# Minibinder interface with a Planctomycetaceae HPt domain-containing protein

Target sequence (possibly a single domain of the protein): MTDYRHEIDFKSMMERLGGLWDLAEELASMTITDAPIVLGHLKNSLALEDLESAHRHAHSLKGLVATVGCTRCEATASRIEKLIAAGDFETSRALLPELTIQLDQSLQGLKQIIDDGQSSSQS

Starting binder, 67 residues: SKKKELIKKLKYVIKLLYEGRYMYENLGDDETIKSFAERLMKLAEKYIDKILKELEEEEEEEEEEED

The site on the target is mostly helical. Nonpolar L17, L23, L27, M30, I37, V38 and L64 lie among charged and polar residues such as R16, E26, D34, H41, R56, H57 and S60, while G18 and L20 sit in a loop. The binder meets this surface with two helices and the loop between them.

All structures and binding effects described here are inferred by computation, not observed in experiments. Each variant is compared with the parent sequence, meaning the best design up to that point. Replacements are always in the binder.

## The first helix and the connecting loop

K9H changes a first-helix lysine that rests against target G18 and hydrogen bonds to its backbone. Predicted affinity is essentially unchanged. Histidine still touches G18 but makes no hydrogen bond, which suggests that the lysine's bond contributes little. The parent sequence keeps K9.

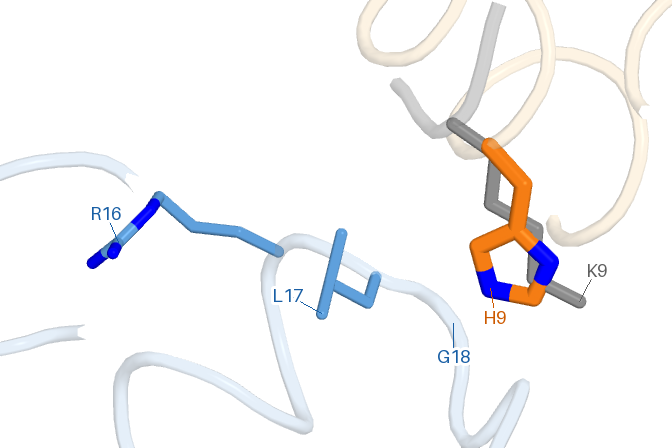
K9H beside target R16, L17 and G18, with the old side chain in gray, the new one in orange and target residues in blue. In every panel, a dashed line is a polar contact in that particular model; a bond that most other predictions lack is treated as absent in the text.

In the binder's loop, D30G removes an aspartate that lies against target H41 and hydrogen bonds to it. Predicted affinity holds steady. Glycine has no lasting contact with the target, so this polar pairing seems dispensable, perhaps because water can satisfy both partners about as well. D30 stays.

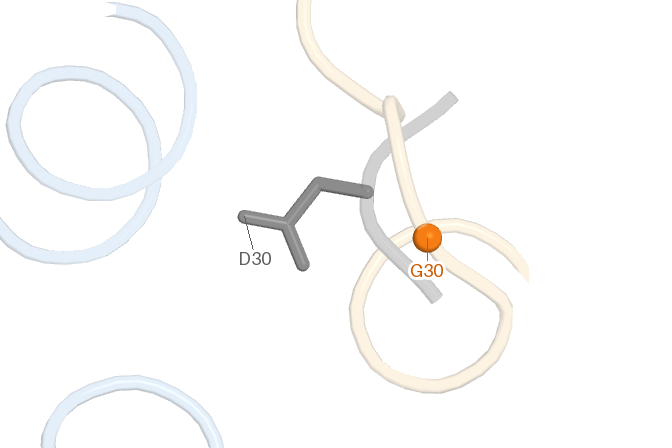
D30G, with the old binder superimposed on the new pose and no target residue near enough to be drawn.

K9Q puts a neutral amide in place of the lysine bonded to the backbone of target G18. Predicted affinity increases, and Q9 enters the parent sequence. Glutamine preserves both the hydrogen bond and the G18 contact, and it also reaches target L20. Histidine does not gain that contact, so the advantage may come from a flexible, uncharged side chain that can bond to the backbone while lying against a leucine.

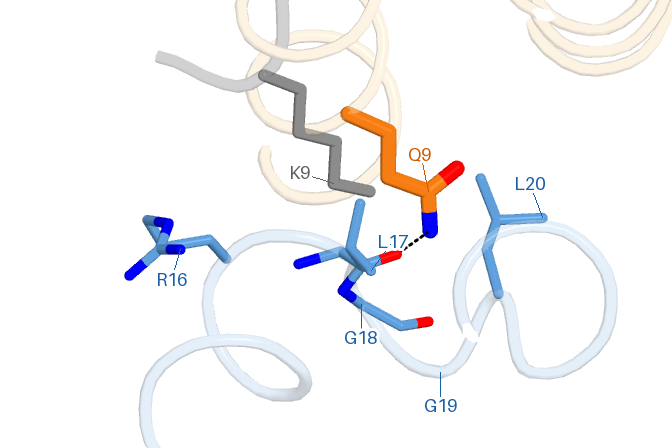
K9Q and the target stretch R16, L17, G18, G19 and L20.

D29E lengthens a loop residue that forms a salt bridge with target R56. Predicted affinity stays about level, and D29 is retained. Glutamate makes the same bridge, probably because the long, mobile arginine can meet an acid of either length.

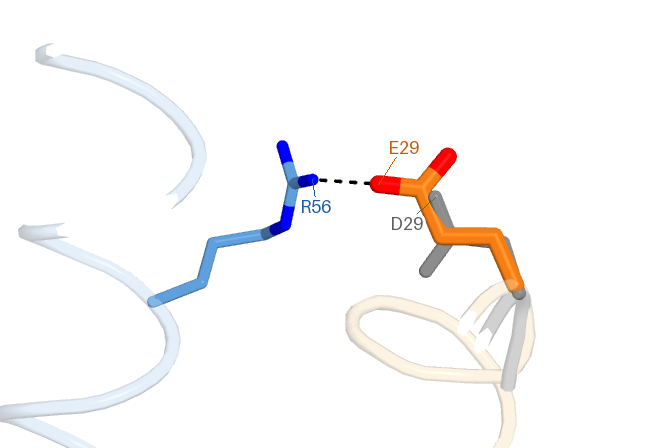
D29E next to target R56.

L27G strips the side chain from a loop leucine that, in the current parent sequence, sits against target S60. Predicted affinity is much higher, and G27 is carried forward. The glycine only grazes target R56, but binder M23 now contacts target L64. A plausible reading is that the leucine is too bulky for this polar spot and that its removal lets the first helix settle against nonpolar surface. Glycine's backbone freedom may also help the turn.

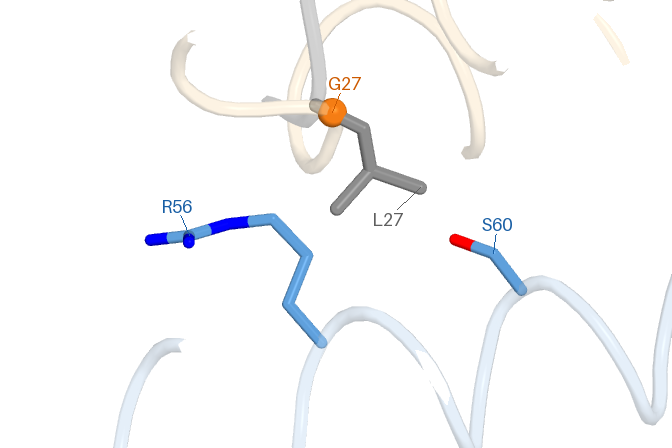
L27G with target R56 and S60.

## The helix faces around target L23 and L64

K46R exchanges one basic residue for another at a second-helix position that is salt-bridged to target E26. There is no appreciable change in predicted affinity. Arginine keeps the bridge, so either form of positive charge appears to serve. The parent sequence keeps K46.

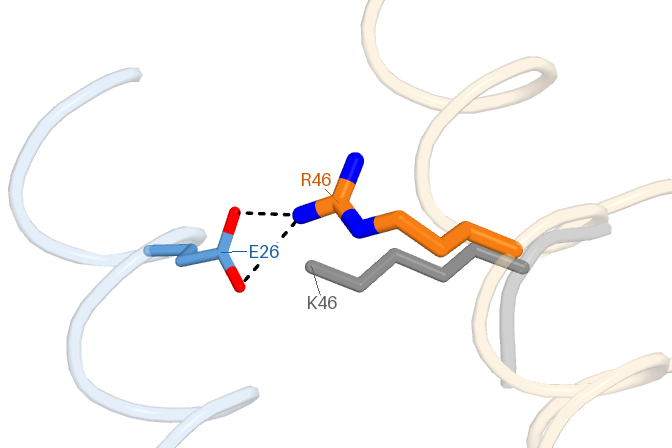
K46R opposite target E26.

I33L+L43K alters two nonpolar residues of the second helix. I33 contacts target V38, H57 and S60, and L43 lies across target L23, E26 and L27. Predicted affinity decreases sharply, and neither replacement is kept.

L33 retains only the S60 contact. K43 forms a salt bridge with target E26 and touches M30, but it leaves the target's L23 and L27, and binder L16 also loses target L23. The new charge pair probably cannot make up for the lost nonpolar packing. Since both positions change together, the loss cannot be assigned to either one.

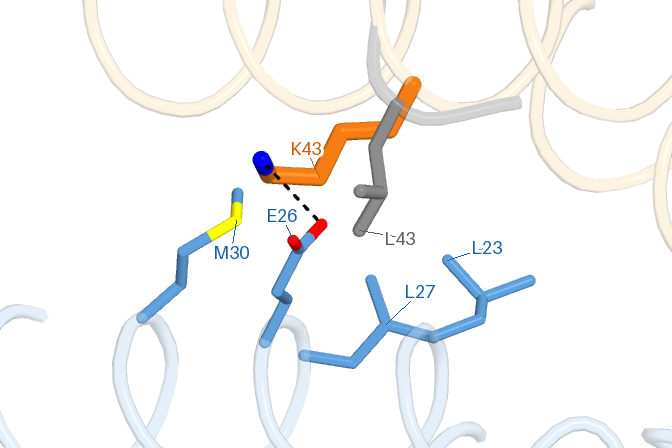
The L43K replacement among target L23, E26, L27 and M30.

E19W introduces a large aromatic ring on the first helix, where glutamate only brushes target T67. Predicted affinity is about the same, so E19 remains. Tryptophan lies against target G63 and L64, while binder L16 loses its contact with target L23. The added surface may simply be offset by poorer packing nearby.

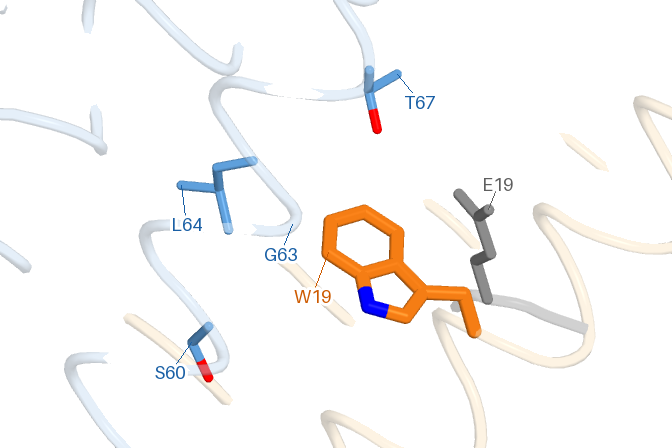
E19W near target S60, G63, L64 and T67.

Y12L replaces a first-helix tyrosine that spreads over target E15, R16, L17 and G18. Predicted affinity is higher, and L12 joins the parent sequence. Leucine makes only light contact with the target's E15, R16 and G18, so the contacts do not explain the gain. Its smaller size or its stronger preference for a helix might contribute.

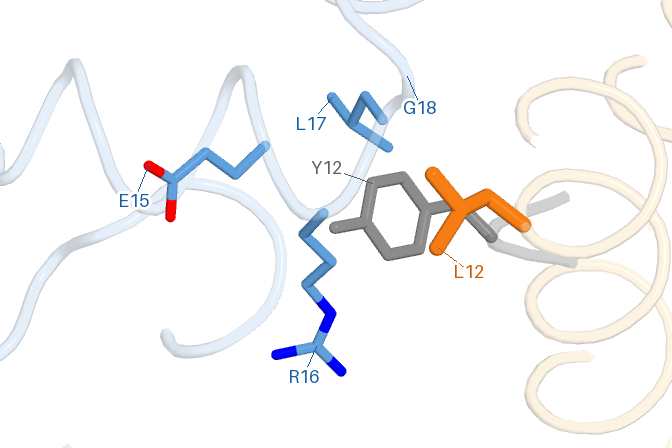
Y12L alongside target E15, R16, L17 and G18.

L40Q+D67N combines a second-helix replacement with one at the binder's C-terminus. L40 is in marginal contact with target L27 and M30, and D67 has no stable partner on the target. Predicted affinity increases, and both replacements are carried forward.

Q40 is as loosely engaged as the leucine, and N67 likewise makes no stable contact. Elsewhere, binder L16 gains target L27 and binder I33 gains target H57. The benefit may therefore come from a small shift in how the helices sit, though the two replacements are not tested separately.

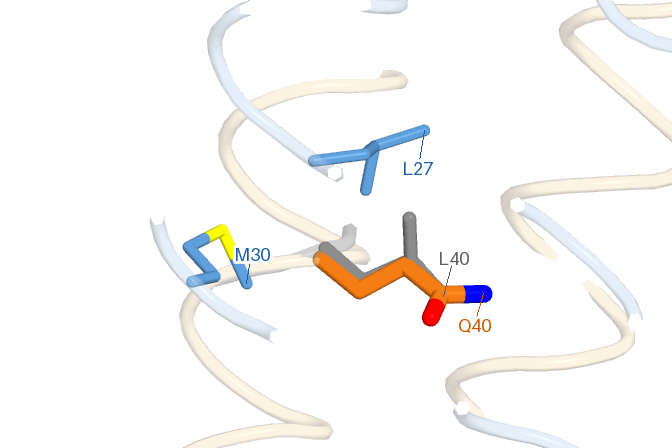
The L40Q replacement facing target L27 and M30.

## The second helix along target M30 and D34

F36K puts a charged chain in place of a phenylalanine that contacts target M30, D34 and L64. Predicted affinity is far lower, and F36 stays.

Lysine still touches the target's D34 and L64 and hydrogen bonds to S60, but it loses M30. Binder I33 picks up target R56, while the first helix gives up several interactions: L16 with target L17, M23 with target L64, and the backbone hydrogen bond between N26 and target R56. Position 36 seems to influence the seating of the whole binder, and a thin lysine may fill it poorly.

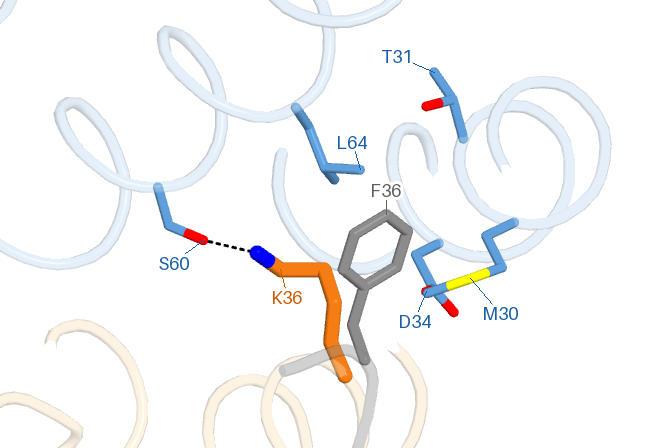
F36K surrounded by target M30, T31, D34, S60 and L64.

One helical turn further on, R39L replaces an arginine that lies on target M30 and forms a salt bridge with D34. Predicted affinity barely moves. Leucine keeps the M30 contact without the bridge, suggesting that the charge pair is not essential. R39 is retained.

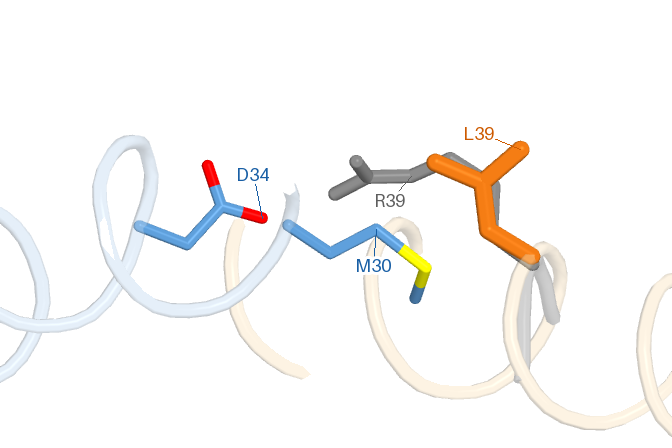
R39L with target M30 and D34.

Y47F removes the hydroxyl from a tyrosine that contacts target D22 and L23 and hydrogen bonds to both E26 and the L23 backbone. Predicted affinity is comparable to that of the parent sequence, which keeps Y47. Phenylalanine makes neither hydrogen bond, but it stays on the target's D22 and L23 and adds L20. The ring probably supplies most of the value here, or the extra packing balances the lost bonds.

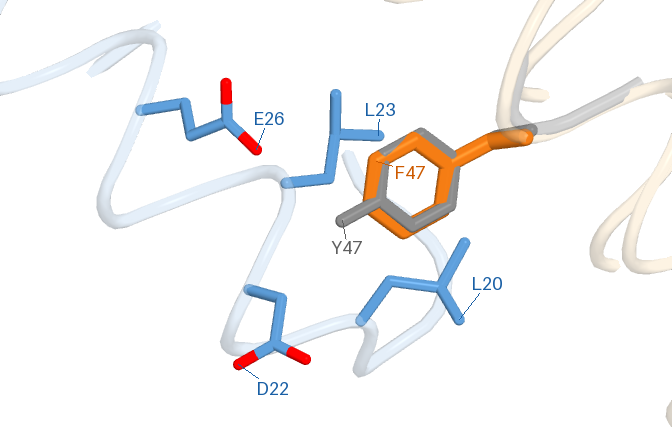
Y47F beside target L20, D22, L23 and E26.

R39K offers a shorter basic residue in place of the arginine on target M30 and D34. Predicted affinity shows no real change, and R39 again stays. Despite its charge, lysine does not bridge to D34, though it does touch M30. Arginine, leucine and lysine all cover this methionine, which may be why they are interchangeable.

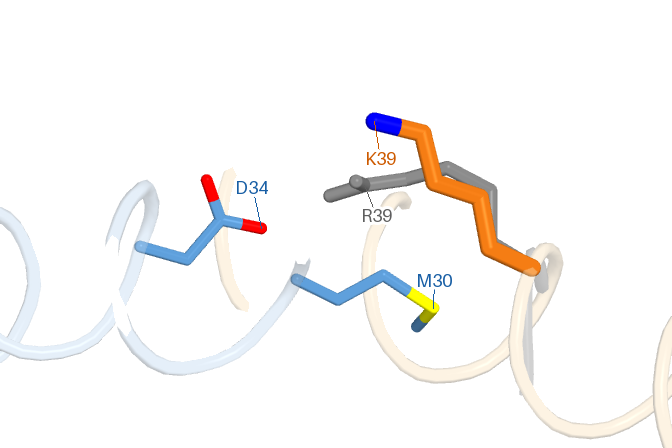
R39K against target M30 and D34.

F36R places arginine where the phenylalanine ring meets target M30, D34 and L64. Predicted affinity is roughly equal to that of the parent sequence, and F36 is kept.

Arginine contacts the target's M30 and L64 and hydrogen bonds to T31. Binder E19 gains a salt bridge with target R16 and binder L43 reaches target M30, while binder I33 loses target V38 and H57. Positive charge alone therefore cannot explain the lysine result. Arginine's greater length and flat guanidinium group may let it stand in for the ring and keep hold of M30.

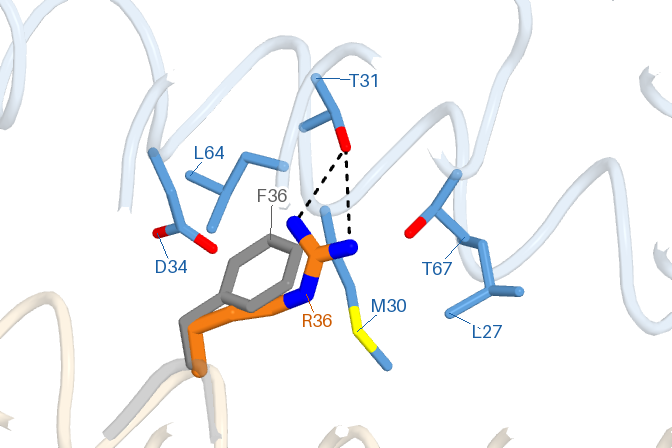
F36R among target L27, M30, T31, D34, L64 and T67.

## Positions on either side of the loop

Y22E+G27A changes a first-helix tyrosine resting on target H59 and the loop glycine that skims target R56. Predicted affinity is little affected, and neither replacement is adopted. E22 hydrogen bonds to H59, A27 touches R56 only lightly, and binder I33 loses target H57. The histidine appears to accept either a ring or a polar partner, and position 27 seems to have room for a methyl group. Opposing effects of the two replacements could also be cancelling.

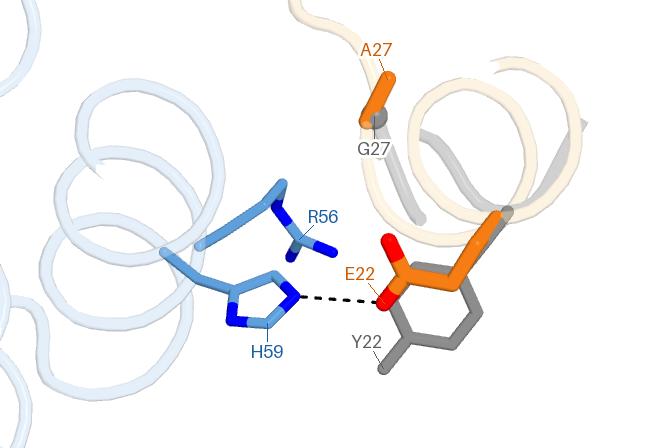
Y22E+G27A with target R56 and H59.

F36V substitutes a short, branched side chain for the ring that spans target M30, D34 and L64. Predicted affinity decreases greatly, so F36 remains.

Valine keeps the target's D34 and L64 but loses M30. As with lysine, binder L16 parts from target L17, binder M23 parts from target L64, and binder N26 loses its backbone hydrogen bond to target R56. Being nonpolar is apparently not enough. Phenylalanine and arginine both reach M30, whereas lysine and valine do not, which points to size and shape as the likely requirement.

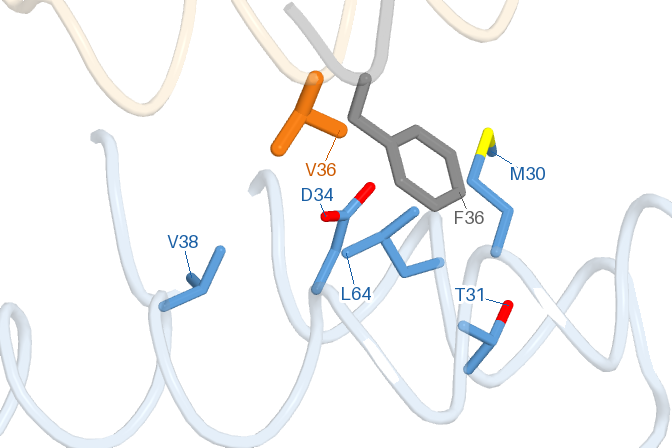
F36V amid target M30, T31, D34, V38 and L64.

At the end of the first helix, N26Q lengthens a residue that has a backbone hydrogen bond with target R56. Predicted affinity is effectively the same, and N26 stays. Glutamine preserves the bond, as expected if it depends little on side-chain length.

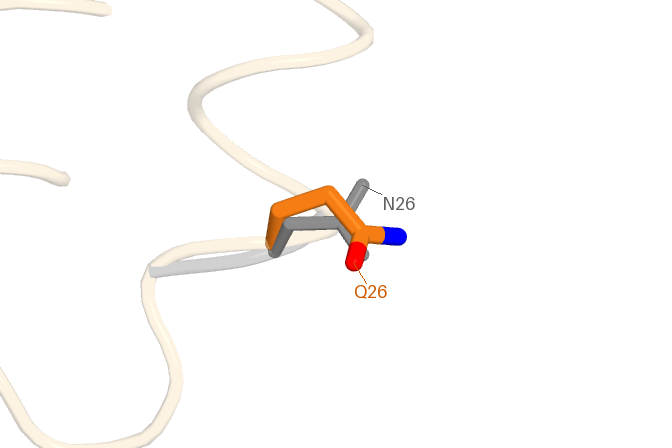
N26Q, with no target residue close enough to appear.

## The resulting interface

The best design carries K9Q+Y12L+L27G+L40Q+D67N. Its predicted affinity is much higher than that of the starting binder, and its interface is modelled with confidence.

Final sequence: SKKKELIKQLKLVIKLLYEGRYMYENGGDDETIKSFAERQMKLAEKYIDKILKELEEEEEEEEEEEN

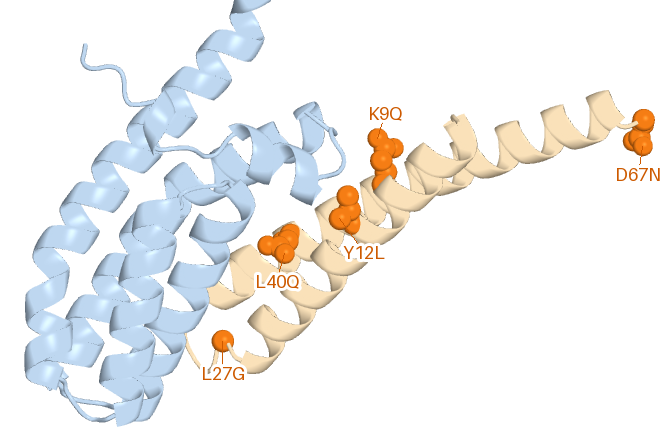
The whole final complex, with the target in pale blue, the binder in pale orange and side chains that differ from the start as orange spheres.

The predictions favor a binder that covers the target's nonpolar residues closely. Binder position 36 needs a large side chain that reaches both target M30 and L64, with phenylalanine or arginine preferred over lysine or valine. Binder I33, against target V38 and H57, and L43, against target L23 and L27, are best preserved, although the evidence concerns only their joint replacement. Binder L16 and M23 add nonpolar contacts from the first helix but are not varied themselves.

Near the target's R16 to L20 stretch, the predictions favor glutamine at binder position 9 and leucine over tyrosine at 12. Position 27 should be small, with glycine the best supported choice. Q40 and N67 are favored only as a pair.

The tested polar interactions are more forgiving. Hydrogen bonds from binder D30 and Y47 and the salt bridge from R39 can each be lost with little predicted cost, and positions 29 and 46 accept a like-charged substitute. The main things to avoid are a bulky residue at 27, a side chain at 36 that misses target M30, and giving up nonpolar packing in exchange for a new polar bond.